Engineer: The target is TsaE, a tRNA threonylcarbamoyladenosine biosynthesis protein from Rhodospirillales, and the binder is a 66-residue minibinder.

Target sequence: MRRMMTFAAVLKSLEDTRAMGACLARCLPSGAVCLLRGDLAAGKTTLVKAVCAQYAIAPQAVTSPTYTIANWYEGDVVVCHVDFYRLESPDDLYNLDDGDWLNPDGPTFIEWPDVALNFLKGVDTLEISLGNVDGDTAARRVTVSARGESYGALFSALGALAEVRGLTVLAPGSDKGAHAPC

Starting design: MTINEYFDDKFMEQYFKIKKYLDENKFTDEQKHEILKALSNFSYEFDKELDKVLEKFGGDGNIKIR

How does it sit?

Analyst: All structures and outcomes here are model predictions, untested by experiment. The binder's first helix lays Met12 and Phe16 against a largely nonpolar target patch around Pro90 and Val115. Its second helix runs past target Asp39, Trp112 and Leu117 to Lys121.

Engineer: Is complex formation favoured or disfavoured by the binder changes His33Phe and Glu45Gln?

Analyst: Strongly disfavoured, with no reliable pose predicted. His33 rests against target Arg37 and Trp112 and hydrogen-bonds to the Gly38 backbone, which a phenyl ring cannot do. Glu45 has no steady contact, but the pairing leaves the cause open.

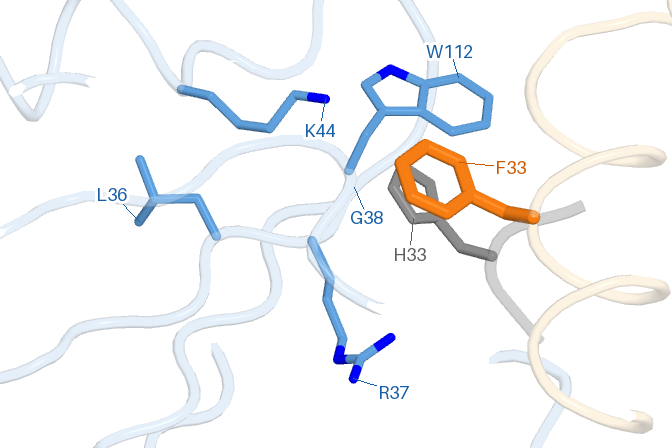
His33Phe near target Arg37, Gly38 and Trp112, with the old side chain gray, the new one orange and target residues blue. Throughout, dashed lines are the polar contacts of just the one model drawn; the text counts only contacts that most of the models share.

Engineer: Does Phe16Tyr with Asp29Asn retain, exceed or fall short of the running best's binding?

Analyst: It falls far short in the prediction, with no dependable placement. Phe16 nestles against target Leu87 through Pro90 and Val115, where an added hydroxyl may fit poorly. Asn29 removes a charge near target Asp39, so any relief of repulsion is evidently insufficient.

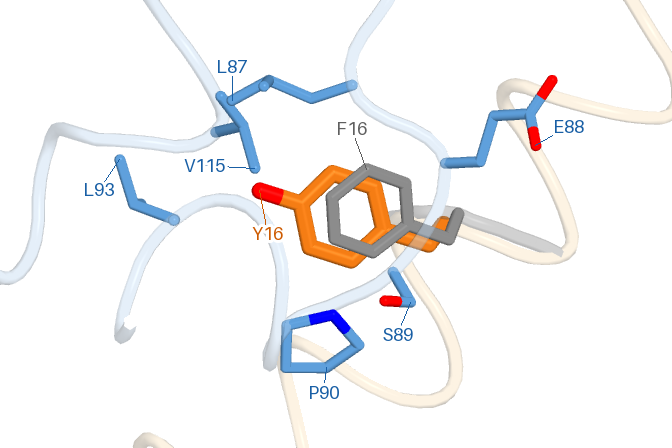
Phe16Tyr, overlaid on the earlier pose, near target Leu87, Pro90 and Val115.

Engineer: Would Asp23Ser and Asn41Ser leave the binder binding any differently?

Analyst: Yes, far more weakly by prediction, and its position becomes uncertain. Asp23 hydrogen-bonds to target Tyr85, which the shorter serine may not reach. Asn41 only grazes target Leu117, making position 23 the likelier cause.

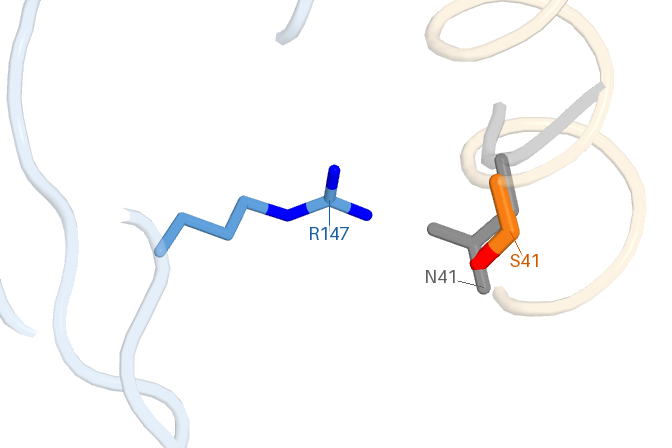
Asn41Ser, overlaid on the earlier pose, near target Arg147.

Engineer: Is the Phe16Lys, Asp29Ser variant worse at binding?

Analyst: Yes, it is predicted to be much worse, without a settled pose. Lysine brings a charge to the nonpolar patch that Phe16 covers, and serine offers less surface than Asp29 to target Trp112. Either could hurt.

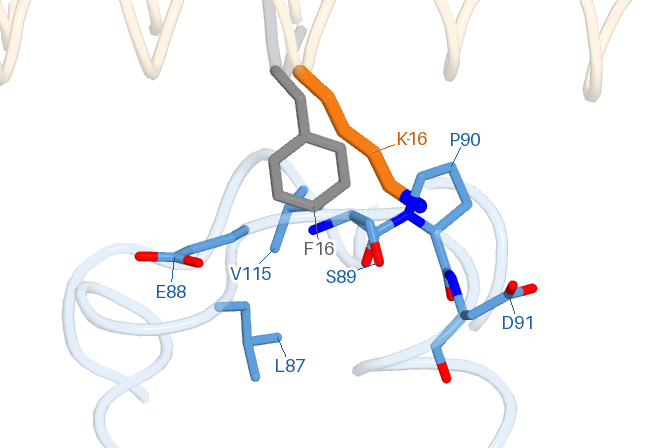
Phe16Lys, overlaid on the earlier pose, near target Leu87, Pro90 and Val115.

Engineer: Do Asn4Lys, Phe16Lys and Glu30Lys give enhanced affinity?

Analyst: No, predicted affinity is greatly diminished, and no trustworthy complex emerges. Lys30 could in principle attract target Asp39, which Glu30 should repel. But the ring at 16 is gone, and Lys4 puts a like charge near target Lys121.

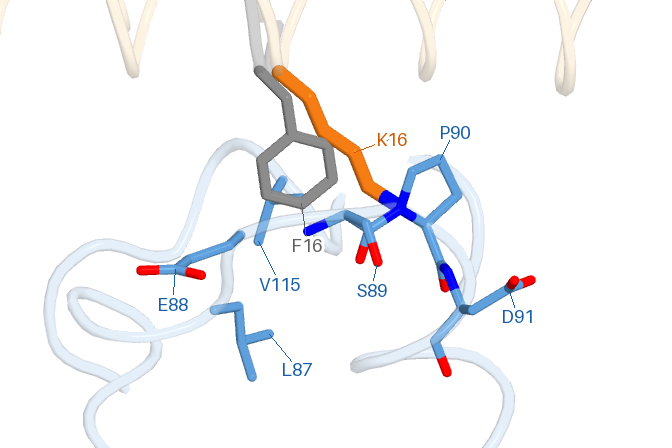
Phe16Lys, overlaid on the earlier pose, beside target Glu88, Pro90 and Asp91.

Engineer: Do Tyr15Phe, Phe16Met and Asp29Phe leave affinity intact?

Analyst: No, computed affinity drops sharply and the docking is unresolved. Tyr15, against target Asp114 and Val115, loses its hydroxyl, while position 29 gains a bulky ring beside target Asp39. Methionine keeps position 16 nonpolar but may not reproduce a flat ring's fit.

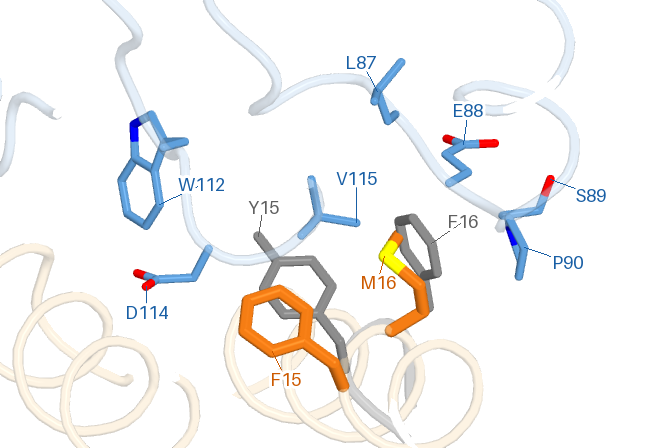
Phe16Met and Tyr15Phe, overlaid on the earlier pose, near target Pro90, Asp114 and Val115.

Engineer: Do Asn4Lys, Asp8Glu and Phe16Lys favour or disfavour the complex?

Analyst: They heavily disfavour it in the model, leaving no credible pose. Glutamate preserves the charge that pairs Asp8 with target Lys121, so suspicion falls more on the lysines, especially the one replacing Phe16.

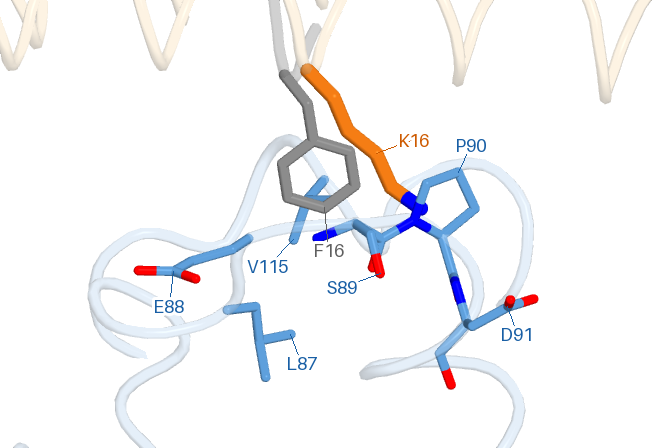
Phe16Lys, overlaid on the earlier pose, beside target Ser89, Pro90 and Val115.

Engineer: Does Met12His with Phe16Leu match, exceed or fall short of the running best?

Analyst: Predicted binding falls far short, with no clear placement. Met12 lies against target Pro90, Tyr94, Val115 and Phe119. A polar histidine there and a smaller leucine at 16 probably both degrade the nonpolar packing.

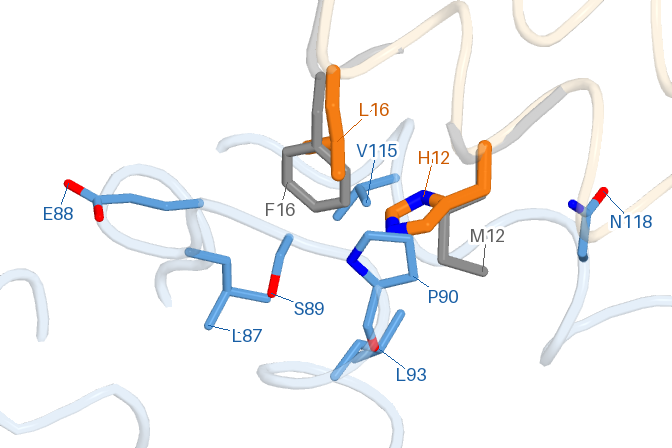
Met12His and Phe16Leu, overlaid on the earlier pose, near target Pro90, Leu93 and Val115.

Engineer: Would Phe16Val, Glu30Ile and Ser40Glu alter binding?

Analyst: Yes, it is expected to be far weaker, and the pose is uncertain. Valine has much less reach than Phe16, and position 30 loses its charge near target Asp39. Ser40 hydrogen-bonds to target Asp114, where glutamate could crowd and repel.

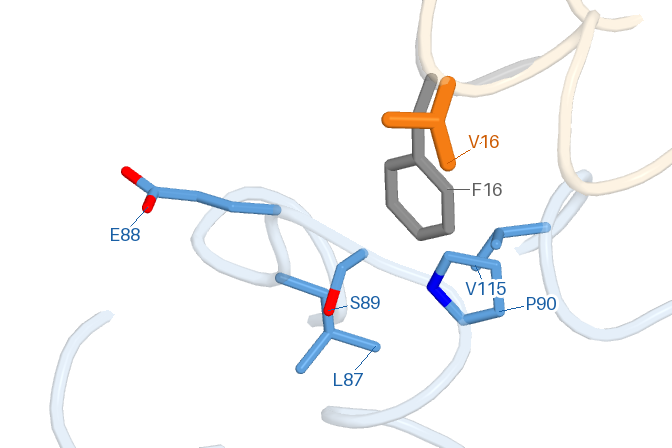
Phe16Val, overlaid on the earlier pose, near target Leu87, Pro90 and Val115.

Engineer: Is the Glu13Val, Phe16Tyr variant a worse binder?

Analyst: Yes, far worse by prediction, with no reliable arrangement. Glu13 only brushes target Pro90, so the tyrosine hydroxyl is again suspect, though valine also suits helices poorly. The starting design remains the running best.

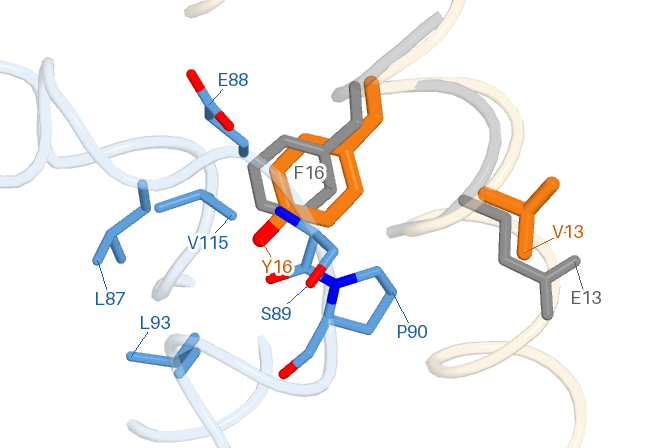
Phe16Tyr and Glu13Val, overlaid on the earlier pose, near target Leu87, Pro90 and Leu93.

Engineer: Do Asp9Lys, Asn41Gln and Tyr44Ile enhance affinity?

Analyst: Yes, predicted affinity is enhanced, and all three are carried forward. Lys9 lies against target Tyr94 where Asp9 made a hydrogen bond. Ile44 keeps the contact with target Leu117, and Gln41 has no steady partner. Binder Glu13 also settles onto target Pro90, and binder Ser40 now bonds to target Asp114 through that residue's backbone. Lysine may suit the neighbourhood of target Asp91 better than an acid, but no change is isolated.

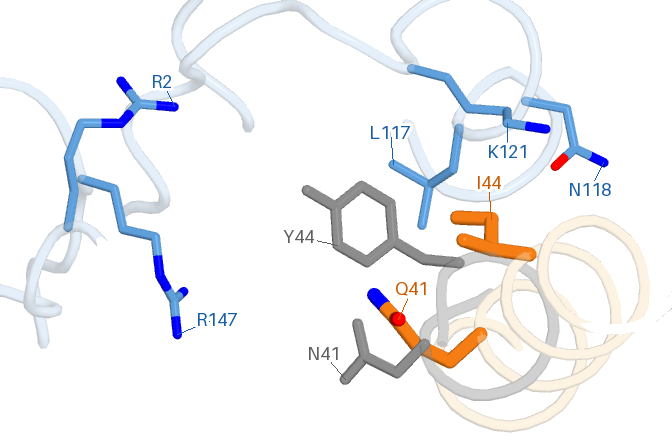
Tyr44Ile and Asn41Gln near target Leu117, Lys121 and Arg147.

Engineer: Do His33Asn and Ile44Tyr leave that affinity intact?

Analyst: No, predicted affinity actually increases, making this the running best. Asn33 keeps only target Trp112, giving up Arg37 and the Gly38 hydrogen bond, so that bond is dispensable here. The restored Tyr44 spans target Leu117 and Lys121, and binder Glu5 and Asp8 gain contact with target Tyr94. The broader ring or the smaller residue at 33 may let the helices seat better.

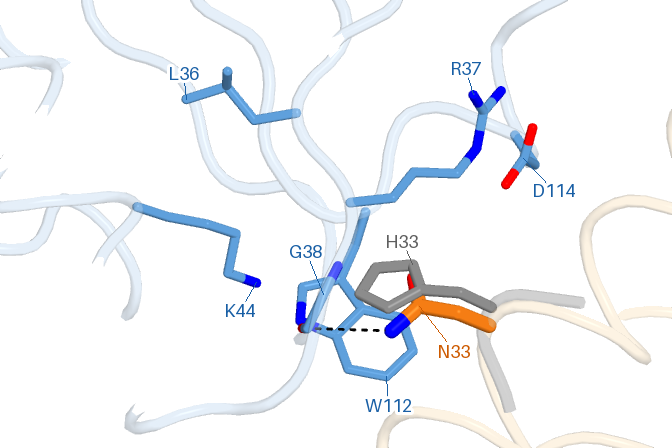
His33Asn near target Arg37, Gly38 and Trp112.

Engineer: Is complex formation favoured by Glu13Asp, Lys37Ala and Gln41Glu?

Analyst: It is disfavoured in the prediction. Ala37 loses the salt bridge to target Glu127 and scarcely reaches target Arg37 or Asp114, while Asp13 draws back from target Pro90. Glu41 makes only glancing contact. Shortening the side chains at 13 and 37 plausibly explains the loss.

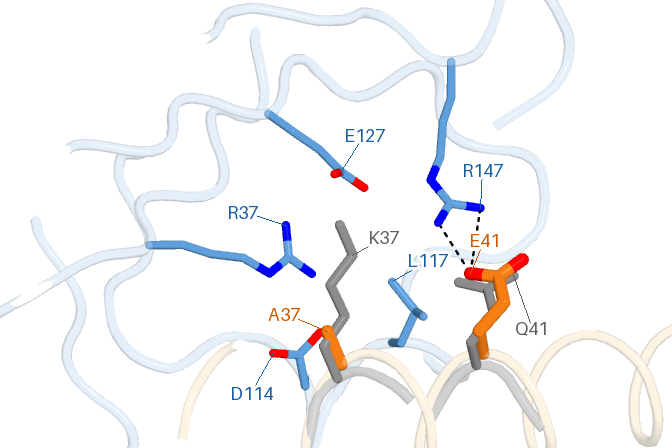
Lys37Ala and Gln41Glu near target Arg37, Glu127 and Arg147.

Engineer: Does Asp8Ser with Tyr44Asn retain, exceed or fall short of the running best's binding?

Analyst: It falls far short, as modelled. Ser8 keeps a hydrogen bond to target Asn118 but loses the one to Tyr94. Asn44 hardly meets target Leu117 and leaves Lys121. Both replacements seem too short to bridge those partners.

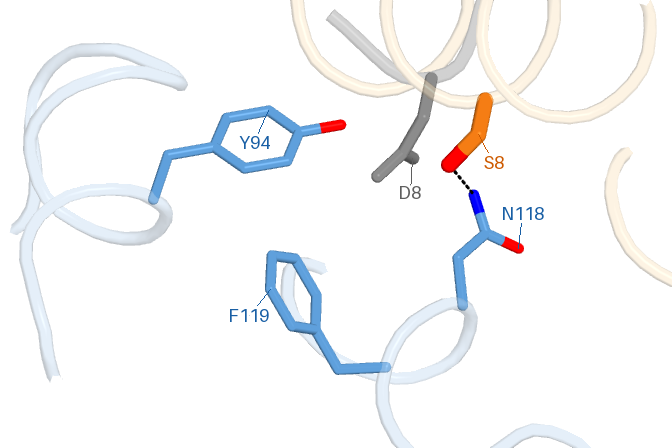
Asp8Ser near target Tyr94, Asn118 and Phe119.

Engineer: Would Glu5Lys, Asp29Trp and Lys32Ser make any difference to binding?

Analyst: Yes, it is predicted to be much weaker, with no dependable pose. Lys32 hydrogen-bonds to target Tyr85 and leans on Trp112, a span serine is unlikely to cover. Tryptophan may crowd target Asp39, and the charge reverses at position 5, beside target Tyr94. Their effects cannot be separated.

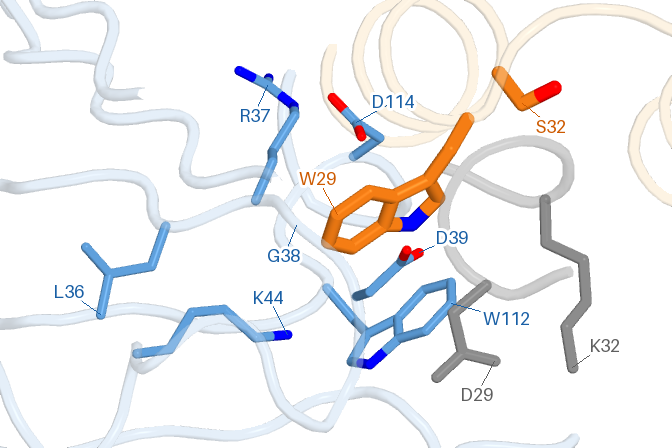
Asp29Trp and Lys32Ser, overlaid on the earlier pose, near target Asp39 and Trp112.

Engineer: Is the Asp8Gln, Lys9Val, Glu30Tyr variant worse at binding?

Analyst: Yes, it is computed to be worse. Gln8 loses the hydrogen bonds to target Tyr94 and Asn118. Val9 still packs but lacks the salt bridge that Lys9 makes with target Asp91 in the running best. Tyr30 keeps its backbone hydrogen bond to target Asp39, sheds the like charge and touches target His179, apparently without compensating.

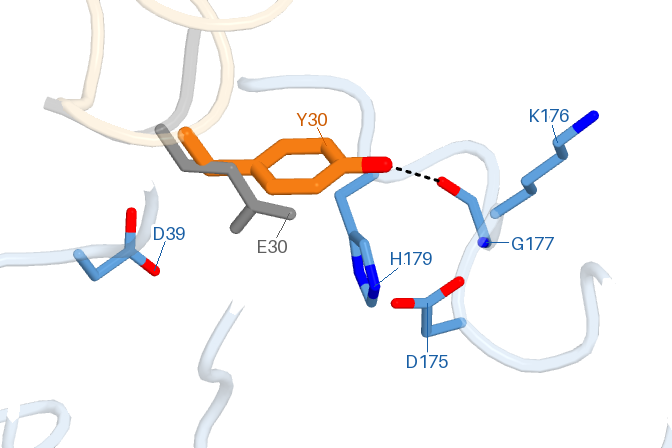
Glu30Tyr near target Asp39 and His179.

Engineer: Do Lys9Tyr and Tyr44Thr enhance affinity?

Analyst: No, predicted affinity is diminished. Tyr9 stays against target Pro90 and Tyr94 but trades the Asp91 salt bridge for a hydrogen bond. Thr44 has no steady contact, and binder Glu5 and Asp8 lose target Tyr94. Lost charge pairing and lost packing may both contribute.

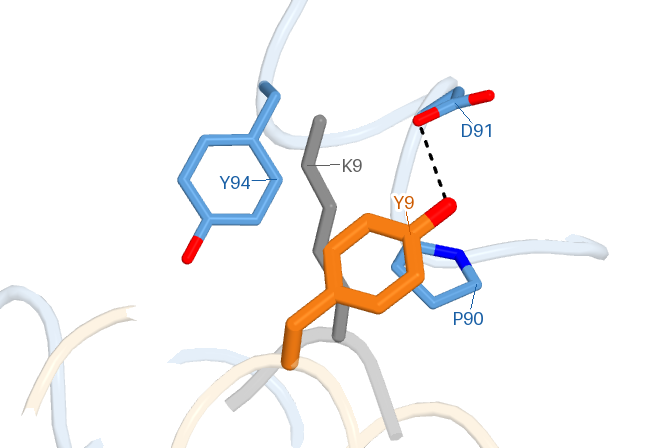
Lys9Tyr near target Pro90, Asp91 and Tyr94.

Engineer: Do Asp23Glu and Asn33Arg leave affinity intact?

Analyst: No, predicted affinity drops. Glu23 keeps the hydrogen bond to target Tyr85, and Arg33 adds contact with target Gly38 and a salt bridge to Asp39. Binder Lys32 does lose target Trp112, perhaps through crowding, but the contacts do not clearly explain the decline.

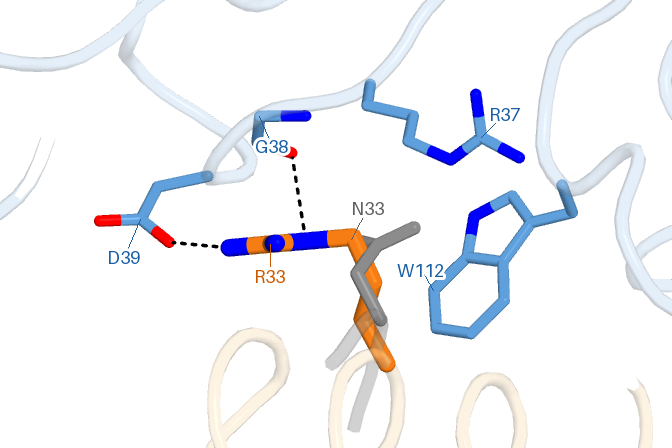
Asn33Arg near target Gly38, Asp39 and Trp112.

Engineer: Which design is best overall?

Analyst: The one from the His33Asn and Ile44Tyr step. It differs from the start by Asp9Lys, His33Asn and Asn41Gln, and is predicted to bind far better, with a confidently placed interface.

Final design: MTINEYFDKKFMEQYFKIKKYLDENKFTDEQKNEILKALSQFSYEFDKELDKVLEKFGGDGNIKIR

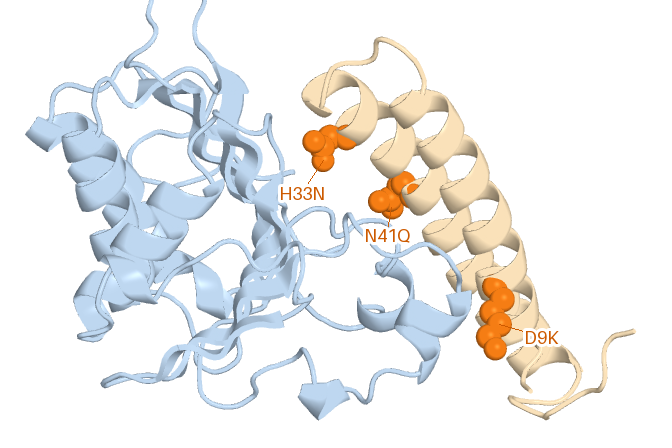
The final complex, with the target pale blue, the binder pale orange and side chains that differ from the start as orange spheres.

Engineer: What does this target want from a binder?

Analyst: On the binder's first helix, the predictions favour nonpolar Met12 and aromatic Phe16 over target Pro90 and Val115. They favour Asp8 bonding to target Tyr94 and Asn118, Lys9 pairing with target Asp91, and Asp23 reaching target Tyr85.

On the second helix, they favour Lys32 and a compact, polar Asn33 against target Trp112, and a small Ser40 beside target Asp114. Lys37 pairs with target Glu127, Tyr44 covers target Leu117, and Asp47 and Asp51 meet target Lys121.

They disfavour replacing Phe16, even conservatively, shortening the side chains at 8, 23, 32 or 37, putting small polar residues at 44, and adding bulk at 29 or 33. Every step combines changes, so these preferences for individual positions remain inferences.